Editing a minibinder against a sulfatase-modifying factor enzyme-like domain

The target, a sulfatase-modifying factor enzyme-like domain-containing protein from Nitrospinaceae: MKTAVRFLMAWSAWLCFAATASSAEFDDPSMVLIPEGQFVMGSGKAEDEPPHTVHLSAYYIDKHEVTQLQFEAVMDDNPSNFESPNHPVEQVTWYEARDYCLQVGKRLPTEAEWEKAARAGTSTIFYWGDAIDGDHAWYWDNSGKTTHPVGQKKPNPLGLFDAAGNVWEWVLDNYSDTYYTESPKRDPKGPFDGKYRSIRGGSWRDLEQTLRATRRNYELAAGRFDHIGFRCVREVE

The starting minibinder, 81 residues long: DDFDDDEEFTEETFYKMEQHPNYSEFYYHFQKNLPNIDFKKIKKNPKKQKKYFKLFKKYLKLKDKGLEDDYEELFEKYKDL

This is the structural model for those sequences.
């Protein structure tokens, strides 16, 4: 009798603890937790993306590109060329993207954080496989030369939408084509300075080869383009 | 005319080209016809930027005349860009 009662009490306490921990982890349903861990960044398919191992702290990442409705609600402006409330915001500078994320208690992802989340543990050319598949991305062949509402294509294995196509996404890092050869192993943040910021993922106007999850690109931080937007990340507390 | 023939080519000139309403279609044709050229290297090299801008201006001339069949020959002249 004493042994059976202790087992029941132990199980009950464990269930209560697990329930409280679980509810605390879902404060923001618009984001996905990316656990701490290593991944191999880069593929070697281009000179600026040699493979190297990176260890990232845990973080939350937005499931969607920031929409025009969301951006306007915070920044009191909608710079976008393709005006629609549920399309990604675009024509934003890197500074405006950074400032939006900060105002909502977030930040821009690092280039490494963006790639780890987009690849979602895969090593294929695209996160859905090795061949182009228009069910996963808005790009030149299917976009009709415009952005589209976020979340209309199939997500990656982690539940991120539009990590390929729709708009390029600003990341925190300054761009350097040689940075991967000198990158720190833990939480790399890019070169200390520069006037170009990295962009990732490709856009509505790009061909299939640009949609590779490891493909790097860049633009002037003060530049405005109808094919560049962003998403945010948040620290794990 | 948005672009002078003056040789004071700058990063602002390149940025203004990228804002042109016909630039996205030009970029599609560039990628299709010259798939081995790395555009990232062009963006960082002022001499290559200037050559690429000349290509864009010639493309606009062909487009304005409706000479789409001549695009492939035009881009072939720039295969060493």
């Amino acid at each position: 009798m004493k042994t059976a009662v202790r087992f029941l009490m132990a199980w009950s306490a464990w269930l209560c603890f697990a329930a409280t921990a679980s509810s605390a982890e879902f404060d923001d349903p618009s984001m996905v937790l990316i656990p701490e861990g290593q991944f191999v960044m880069g593929s070697g398919k281009a000179e600026d993306e040699p493979p190297h191992t990176v260890h990232l702290s845990a973080y939350y990442i937005d499931k969607h590109e920031v929409t025009q409705l969301q951006f306007e609600a915070v920044m009191d402006d909608n710079p976008s060329n393709f005006e629609s409330p549920n399309h990604p915001v675009e024509q934003v500078t890197w500074y405006e993207a950074r400032d939006y994320c900060l105002q909502v208690g977030k930040r821009l992802p690092t280039e490494a954080e963006w790639e780890k989340a987009a690849r979602a543990g895969t090593s294929t050319i695209f996160y859905w496989g090795d061949a182009i598949d228009g069910d996963h991305a808005w790009y030149w062949d299917n976009s009709g030369k415009t952005t589209h509402p976020v979340g209309q294509k199939k997500p990656n294995p982690l539940g991120l939408f539009d990590a390929a196509g729709n708009v390029w996404e600003w990341v925190l890092d300054n761009y350097s084509d040689t940075y991967y050869t000198e990158s720190p192993k833990r939480d790399p943040k890019g070169p200390f300075d520069g006037k170009y910021r990295s962009i990732r993922g490709g856009s509505w106007r790009d061909l299939e080869q640009t949609l590779r999850a490891t493909r790097r690109n860049y633009e002037l931080a003060a530049g405005r383009f109808d094919h560049i937007g962003f998403r945010c990340v948040r620290e794990v507390e | 005319d948005d672009f002078d023939d003056d040789e004071e080519f700058t990063e602002e000139t390149f940025y203004k080209m990228e804002q042109h309403p016909n630039y996205s279609e030009f970029y599609y044709h560039f990628q299709k016809n010259l798939p081995n050229i790395d555009f990232k290297k062009i963006k960082k090299n002022p001499k290559k930027q200037k050559k690429y801008f000349k290509l864009f201006k010639k493309y606009l001339k062909l487009k304005d005349k409706g000479l789409e069949d001549d695009y492939e020959e035009l881009f072939e002249k720039y295969k060493d860009l």

The site consists mostly of loops, along with a strand carrying N217, Y218 and E219. The binder's first helix lies by the target's K195 and F225, its second by W140, R205 and L207, and its third by that strand and the acidic E47 and D48.

All structures here are computed, as is every verdict on whether an edit strengthens, weakens or maintains binding. Each step edits the running best, initially the starting design. Edited residues always belong to the binder, and the partners they touch belong to the target.

Problem 1. Y15 rests against the target's G223 and F225 and hydrogen-bonds to the R224 backbone, while Y27 grazes R205 and D206. What follows from Y15L and Y27F?

Solution. The variant scores far below the start and has no reliable pose. Leucine lacks both the ring and the hydroxyl of Y15, a likely cost, though Y27F may contribute.

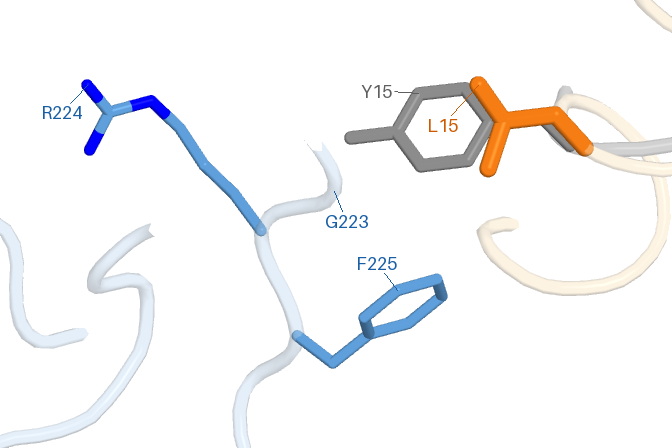
Y15L beside G223, R224 and F225, with the old side chain gray, the new one orange and target residues blue. Only one of the repeated predictions is pictured each time, with dashes for its possible hydrogen bonds; the text follows the consensus of the predictions, so the two can differ.

Problem 2. S24 brushes W140, W204 and R205, and Q31 lies against L207. K40 forms a salt bridge with D48, hydrogen-bonds to the R216 backbone and leans on Y218. How do S24T, Q31G and K40E fare?

Solution. Binding is predicted to be much weaker, and the binder cannot be placed with confidence. Glutamate probably repels the target's D48, while glycine gives up packing and may loosen the helix.

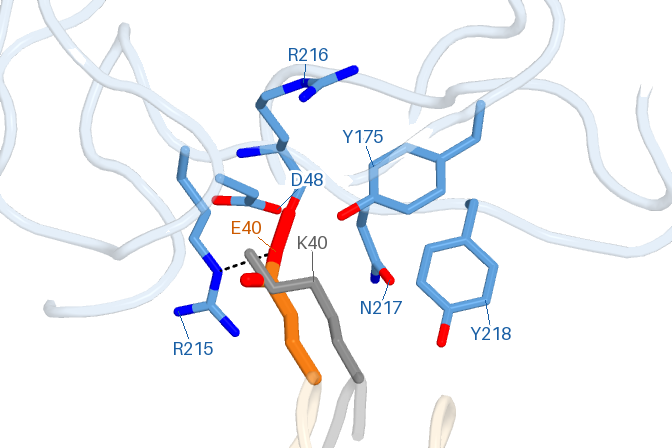
K40E among the target's D48, R215, R216 and Y218.

Problem 3. E11 pairs with K195 and hydrogen-bonds to Y196. E18 sits against F225 near the like-charged E219, and K32 only skims L207. What do E11K, E18Q and K32S do?

Solution. The modelled interface deteriorates sharply, leaving no dependable pose. Turning the attraction to the target's K195 into repulsion is a plausible cause, although no edit is isolated.

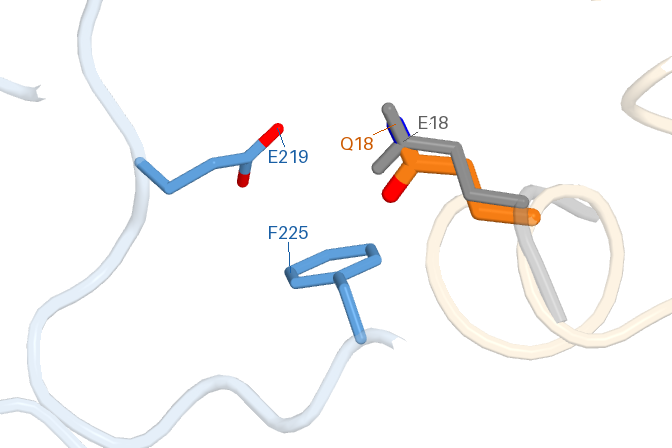
E18Q near E219 and F225, with the variant overlaid on the earlier pose.

Problem 4. K43 hydrogen-bonds to N217 and the Y218 backbone, rests on Y218 and forms a salt bridge with E219. What happens when K43R accompanies E18Q, beside F225 and E219?

Solution. The pair is predicted to impair binding. Q18 still touches F225 without the charge conflict, and the binder's Q19 now touches it too. R43 keeps the packing and salt bridge but loses the hydrogen bonds, suggesting that arginine's broad tip fits this strand less well than lysine's compact one.

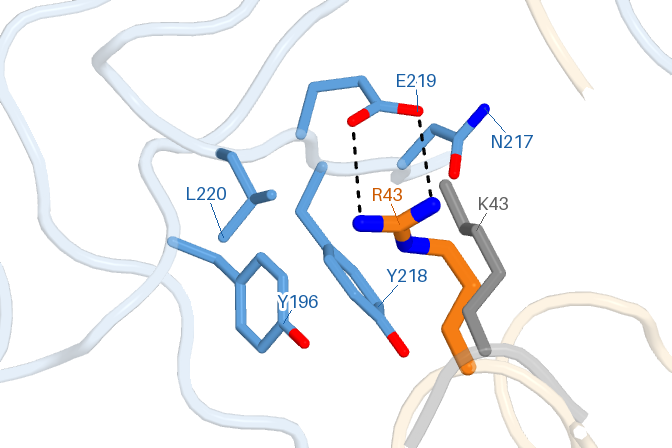
K43R beside the target's N217, Y218 and E219.

Problem 5. Y15 and E18 both pack against F225, and Y15 also contacts G223 and R224. What is the effect of Y15V and E18V?

Solution. They are expected to reduce affinity greatly, and no trustworthy pose emerges. Valine is hydrophobic, but it may be too short to reach the target's F225, and its branching suits helices poorly.

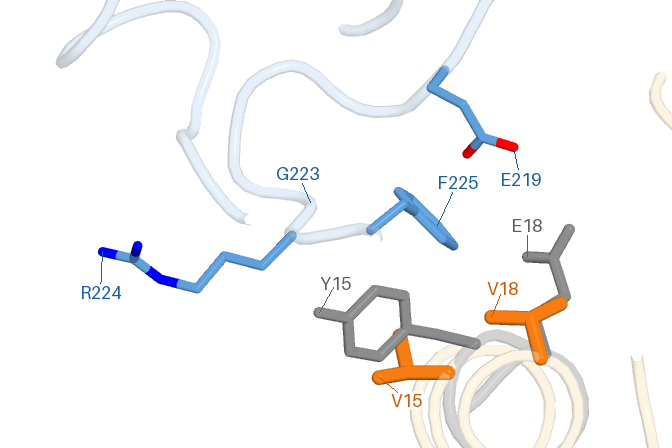
Y15V and E18V near E219, G223, R224 and F225, superimposed on the earlier pose.

Problem 6. Q19 hydrogen-bonds to the R224 backbone, and K43 engages N217, Y218 and E219. How does a design with Q19Y and K43I compare?

Solution. It scores far below the running best, with its placement uncertain. Isoleucine cannot make lysine's polar contacts, and tyrosine may crowd the target's loop. Either could be responsible.

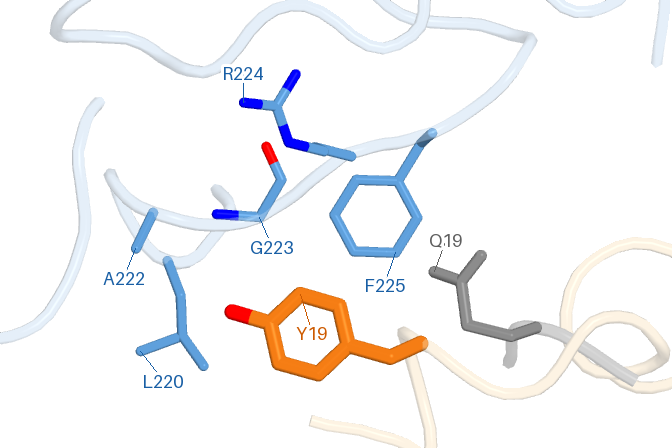
Q19Y by the target's G223, R224 and F225.

Problem 7. K32 lies at the edge of L207, while K40 contacts D48, R216 and Y218. What comes of K32P and K40R?

Solution. The variant is predicted to bind far more weakly and finds no convincing pose. Arginine preserves the charge, so suspicion falls on proline, which lacks the backbone NH that holds a helix together.

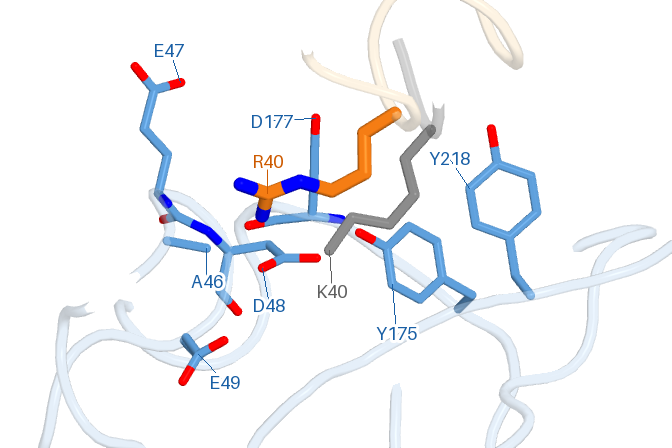
K40R near E47, D48 and Y218, with the variant laid over the earlier pose.

Problem 8. Q19 reaches the R224 backbone, Y28 covers W140 and L207, and K40 pairs with D48 close to R215. What do Q19K, Y28I and K40R bring?

Solution. The modelled interface improves, and all three edits enter the running best. K19 keeps the R224 bond, adds one to Q91 and lies against F225. I28 retains tyrosine's hydrophobic partners. R40 preserves lysine's contacts and also packs against R215 and N217. Elsewhere, the binder's K32 settles onto L207 as its Y23 eases off R205. The longer side chains at 19 and 40 may fill the site better, but the credit belongs to the set.

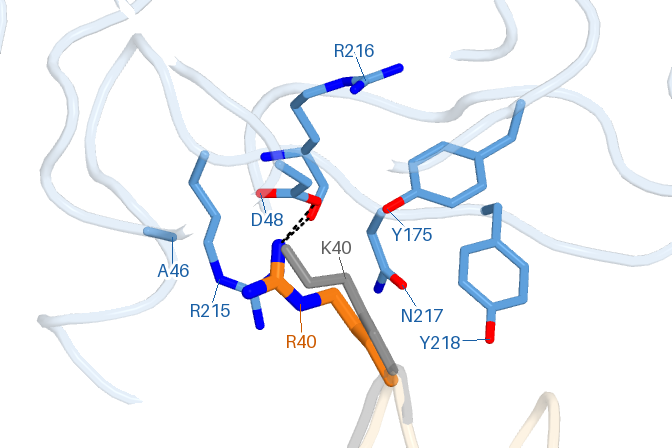
K40R amid the target's D48, R215, R216, N217 and Y218.

Problem 9. K19 now touches Q91, R224 and F225, and I28 sits on W140 and L207. Where do K19Q and I28D lead?

Solution. Affinity is expected to fall steeply, with no credible pose. Glutamine was accommodated at 19 in the start, so the likelier problem is aspartate, whose charge is costly to bury against hydrophobic groups.

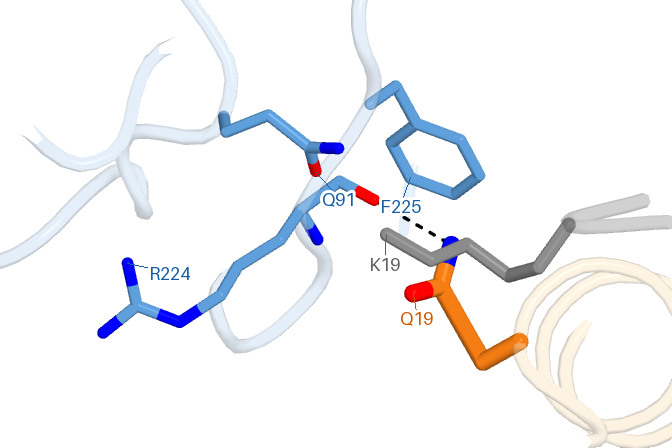
K19Q beside the target's Q91, R224 and F225.

Problem 10. E25 hardly reaches W140, whereas R40 pairs with D48 and contacts the stretch from R215 to Y218. What is predicted for E25Q and R40E?

Solution. The modelled interface deteriorates severely, and the pose is unresolved. As in step 2, glutamate at 40 faces the target's D48. Any attraction to nearby R215 apparently fails to compensate.

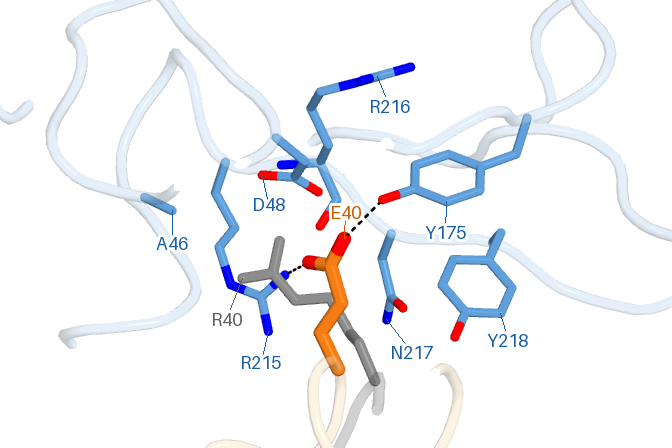
R40E with the target's D48, R215, R216 and Y218.

Problem 11. E18 packs on F225 near E219. In the running best, K44 forms a salt bridge with D177, rests on Y218 and bonds to it through its own backbone. How do E18Y and K44I perform?

Solution. This design scores below the running best. Y18 keeps F225 and hydrogen-bonds to E219, while I44 packs against Y196 and Y218 without lysine's polar contacts. The binder's Y23 and S24 gain packing, but its K19 loses Q91 and F225, and its Y27 loses R205. These losses seem to outweigh the gains.

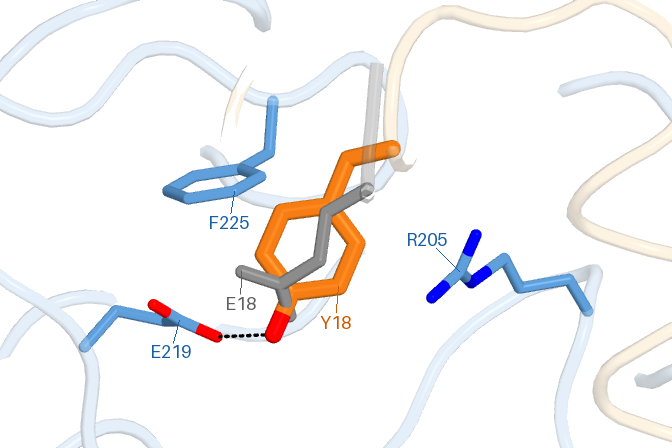
E18Y among the target's R205, E219 and F225.

Problem 12. E18 still lies against F225 near the acidic E219, and Y23 makes only glancing contact with R205. What results from E18Q and Y23F?

Solution. The pair is predicted to improve binding and is carried forward. Q18 keeps F225 while shedding the like charge. F23 remains peripheral, but the binder's S24 now packs against R205 and its E25 against W140. Relief of repulsion is a reasonable explanation, though Y23F may share the credit. The result also points to the companion edits as the trouble in steps 3 and 4.

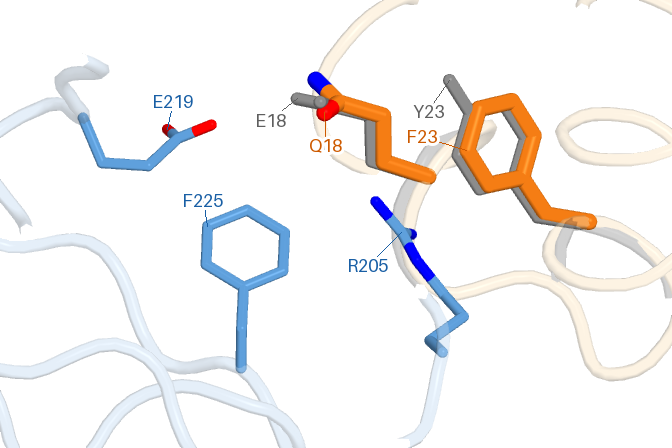
E18Q and Y23F near the target's R205, E219 and F225.

Problem 13. S24 rests against R205, and I28 against W140 and L207. What do S24A and I28D change?

Solution. Predicted binding is far weaker, without a reliable pose. Alanine removes only a hydroxyl, so aspartate on the target's hydrophobic patch is again the stronger suspect.

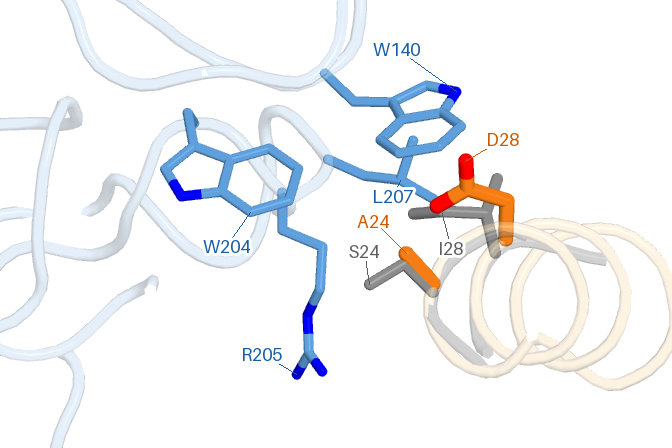
I28D and S24A by W140, W204, R205 and L207, overlaid on the earlier pose.

Problem 14. I28 contacts W140 and L207, R40 spans D48 and R215 through Y218, and K44 now just leans on Y218. What about I28Y, R40K and K44L?

Solution. Together they are expected to reduce affinity. Y28 keeps the same partners, and L44 packs on Y218 and adds a backbone hydrogen bond to it. K40 retains the salt bridge but loses the packing on R215 and N217. Elsewhere, the binder's F23 gains R205 and its D38 pairs with R215, while its S24 and E25 lose their packing. This fits a preference for arginine at 40 without proving it.

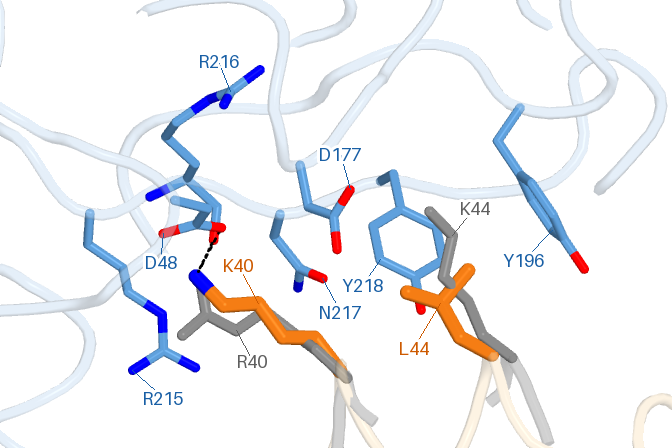
R40K and K44L near the target's D48, R215, N217 and Y218.

Problem 15. K19 bonds to Q91 and R224 and touches F225, while I28 covers W140 and L207. How do K19M and I28D compare with them?

Solution. The variant scores far lower and cannot be confidently positioned. Methionine gives up lysine's hydrogen-bonding tip, but I28D is the common thread with steps 9 and 13.

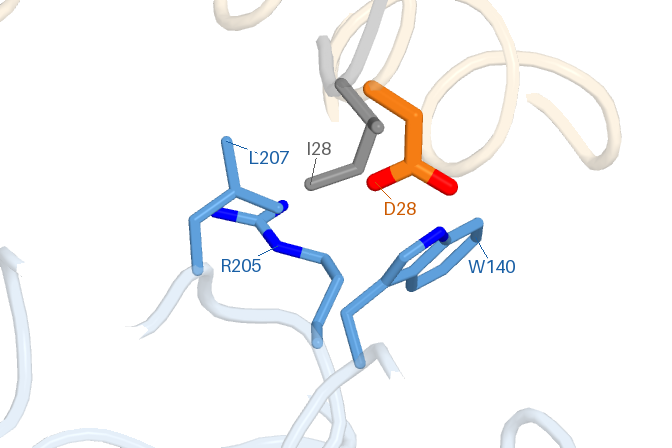
I28D against W140, R205 and L207, superimposed on the earlier pose.

Problem 16. Y27 lies on R205, R40 pairs with D48, and K43 pairs with E219, with both basic residues also contacting N217 and Y218. What follows from Y27E, R40Y and K43M?

Solution. They are predicted to impair binding greatly, and no dependable pose remains. Removing the positive partners of the target's D48 and E219 probably costs more than glutamate could recover near R205.

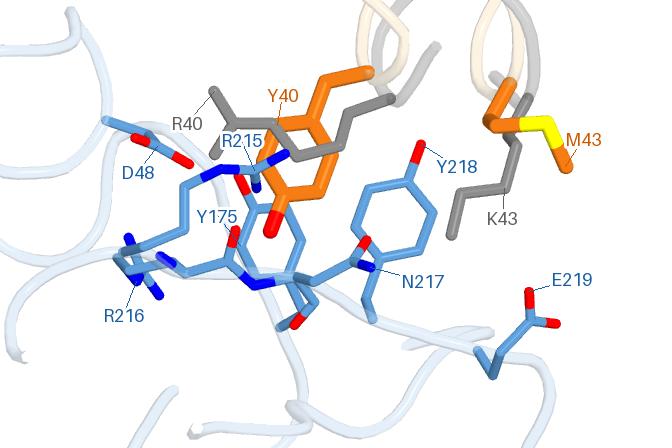
R40Y and K43M near D48, N217, Y218 and E219, laid over the earlier pose.

Problem 17. K19 contacts Q91, R224 and F225, and K44 rests on Y218. What happens with K19Q and K44P?

Solution. The design is predicted to bind more weakly. Q19 keeps only the R224 backbone bond, and P44 merely brushes Y196 and Y218, so either loss could matter. The pose survives, however, which supports blaming I28D for the larger drop in step 9.

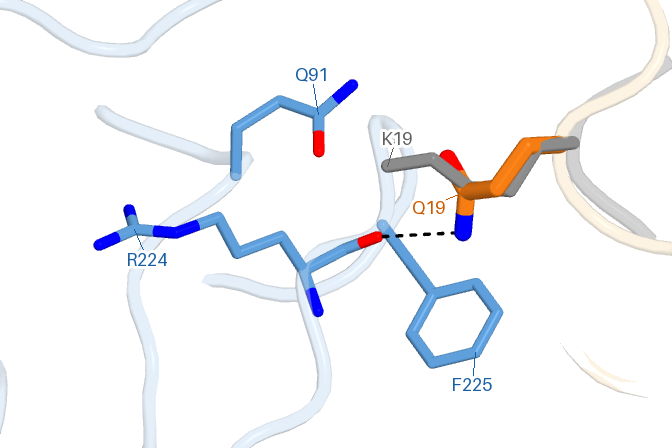
K19Q with the target's Q91, R224 and F225.

Problem 18. Q18 packs against F225, K32 against L207, and K43 holds N217, Y218 and E219. How do Q18F, K32M and K43S fare?

Solution. The modelled interface deteriorates markedly, with no confident placement. Serine is short and uncharged, so it probably forfeits lysine's hold on the strand, though the other edits cannot be cleared.

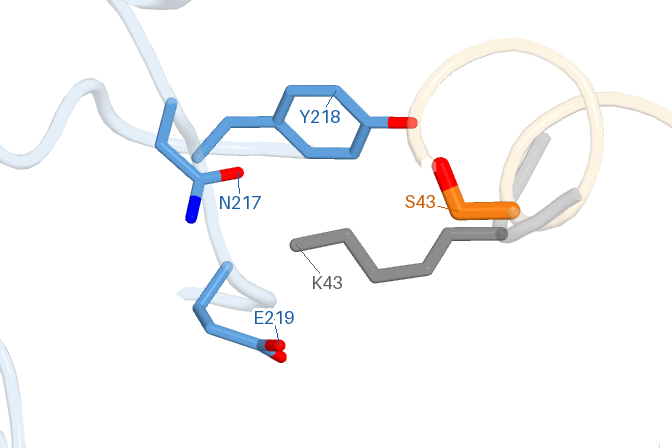
K43S beside N217, Y218 and E219, overlaid on the earlier pose.

The best design overall comes from step 12 and carries E18Q, Q19K, Y23F, Y28I and K40R. It scores far above the start and has a confidently predicted interface.

Its sequence: DDFDDDEEFTEETFYKMQKHPNFSEFYIHFQKNLPNIDFRKIKKNPKKQKKYFKLFKKYLKLKDKGLEDDYEELFEKYKDL

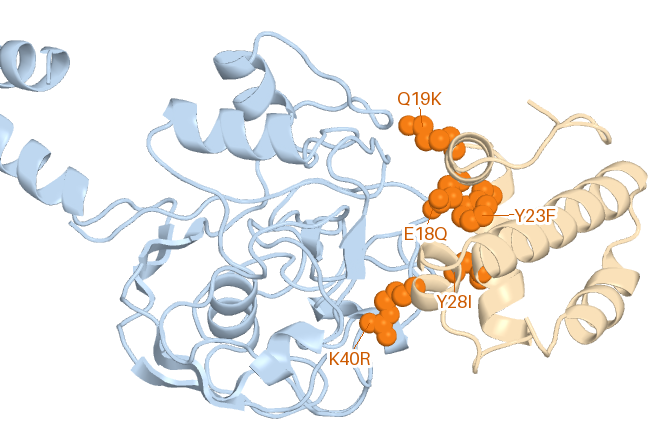
The final complex, with the target pale blue, the binder pale orange and side chains that differ from the start as orange spheres.

Although edits were always tested in groups, the predictions favor a consistent pattern. On the binder's third helix, they favor positive side chains: arginine at 40 for the target's D48 and R215 to Y218, lysine at 41 for E47, lysine at 43 for N217, Y218 and E219, and lysine at 44 against Y218. On the first helix, they favor glutamate at 11 opposite the target's K195, with tyrosine at 15, neutral glutamine at 18 and lysine at 19 gathered around F225. On the second, they favor a hydrophobic residue such as isoleucine at 28 on the target's W140 and L207, supported by the binder's S24 and Y27 at R205, its E25 at W140 and K145, and its Q31 and K32 at L207.

The predictions argue against acidic residues at binder positions 28 and 40, a positive charge at 11, smaller aliphatic residues at 15, replacing lysine at 43, and proline in the contacting helices.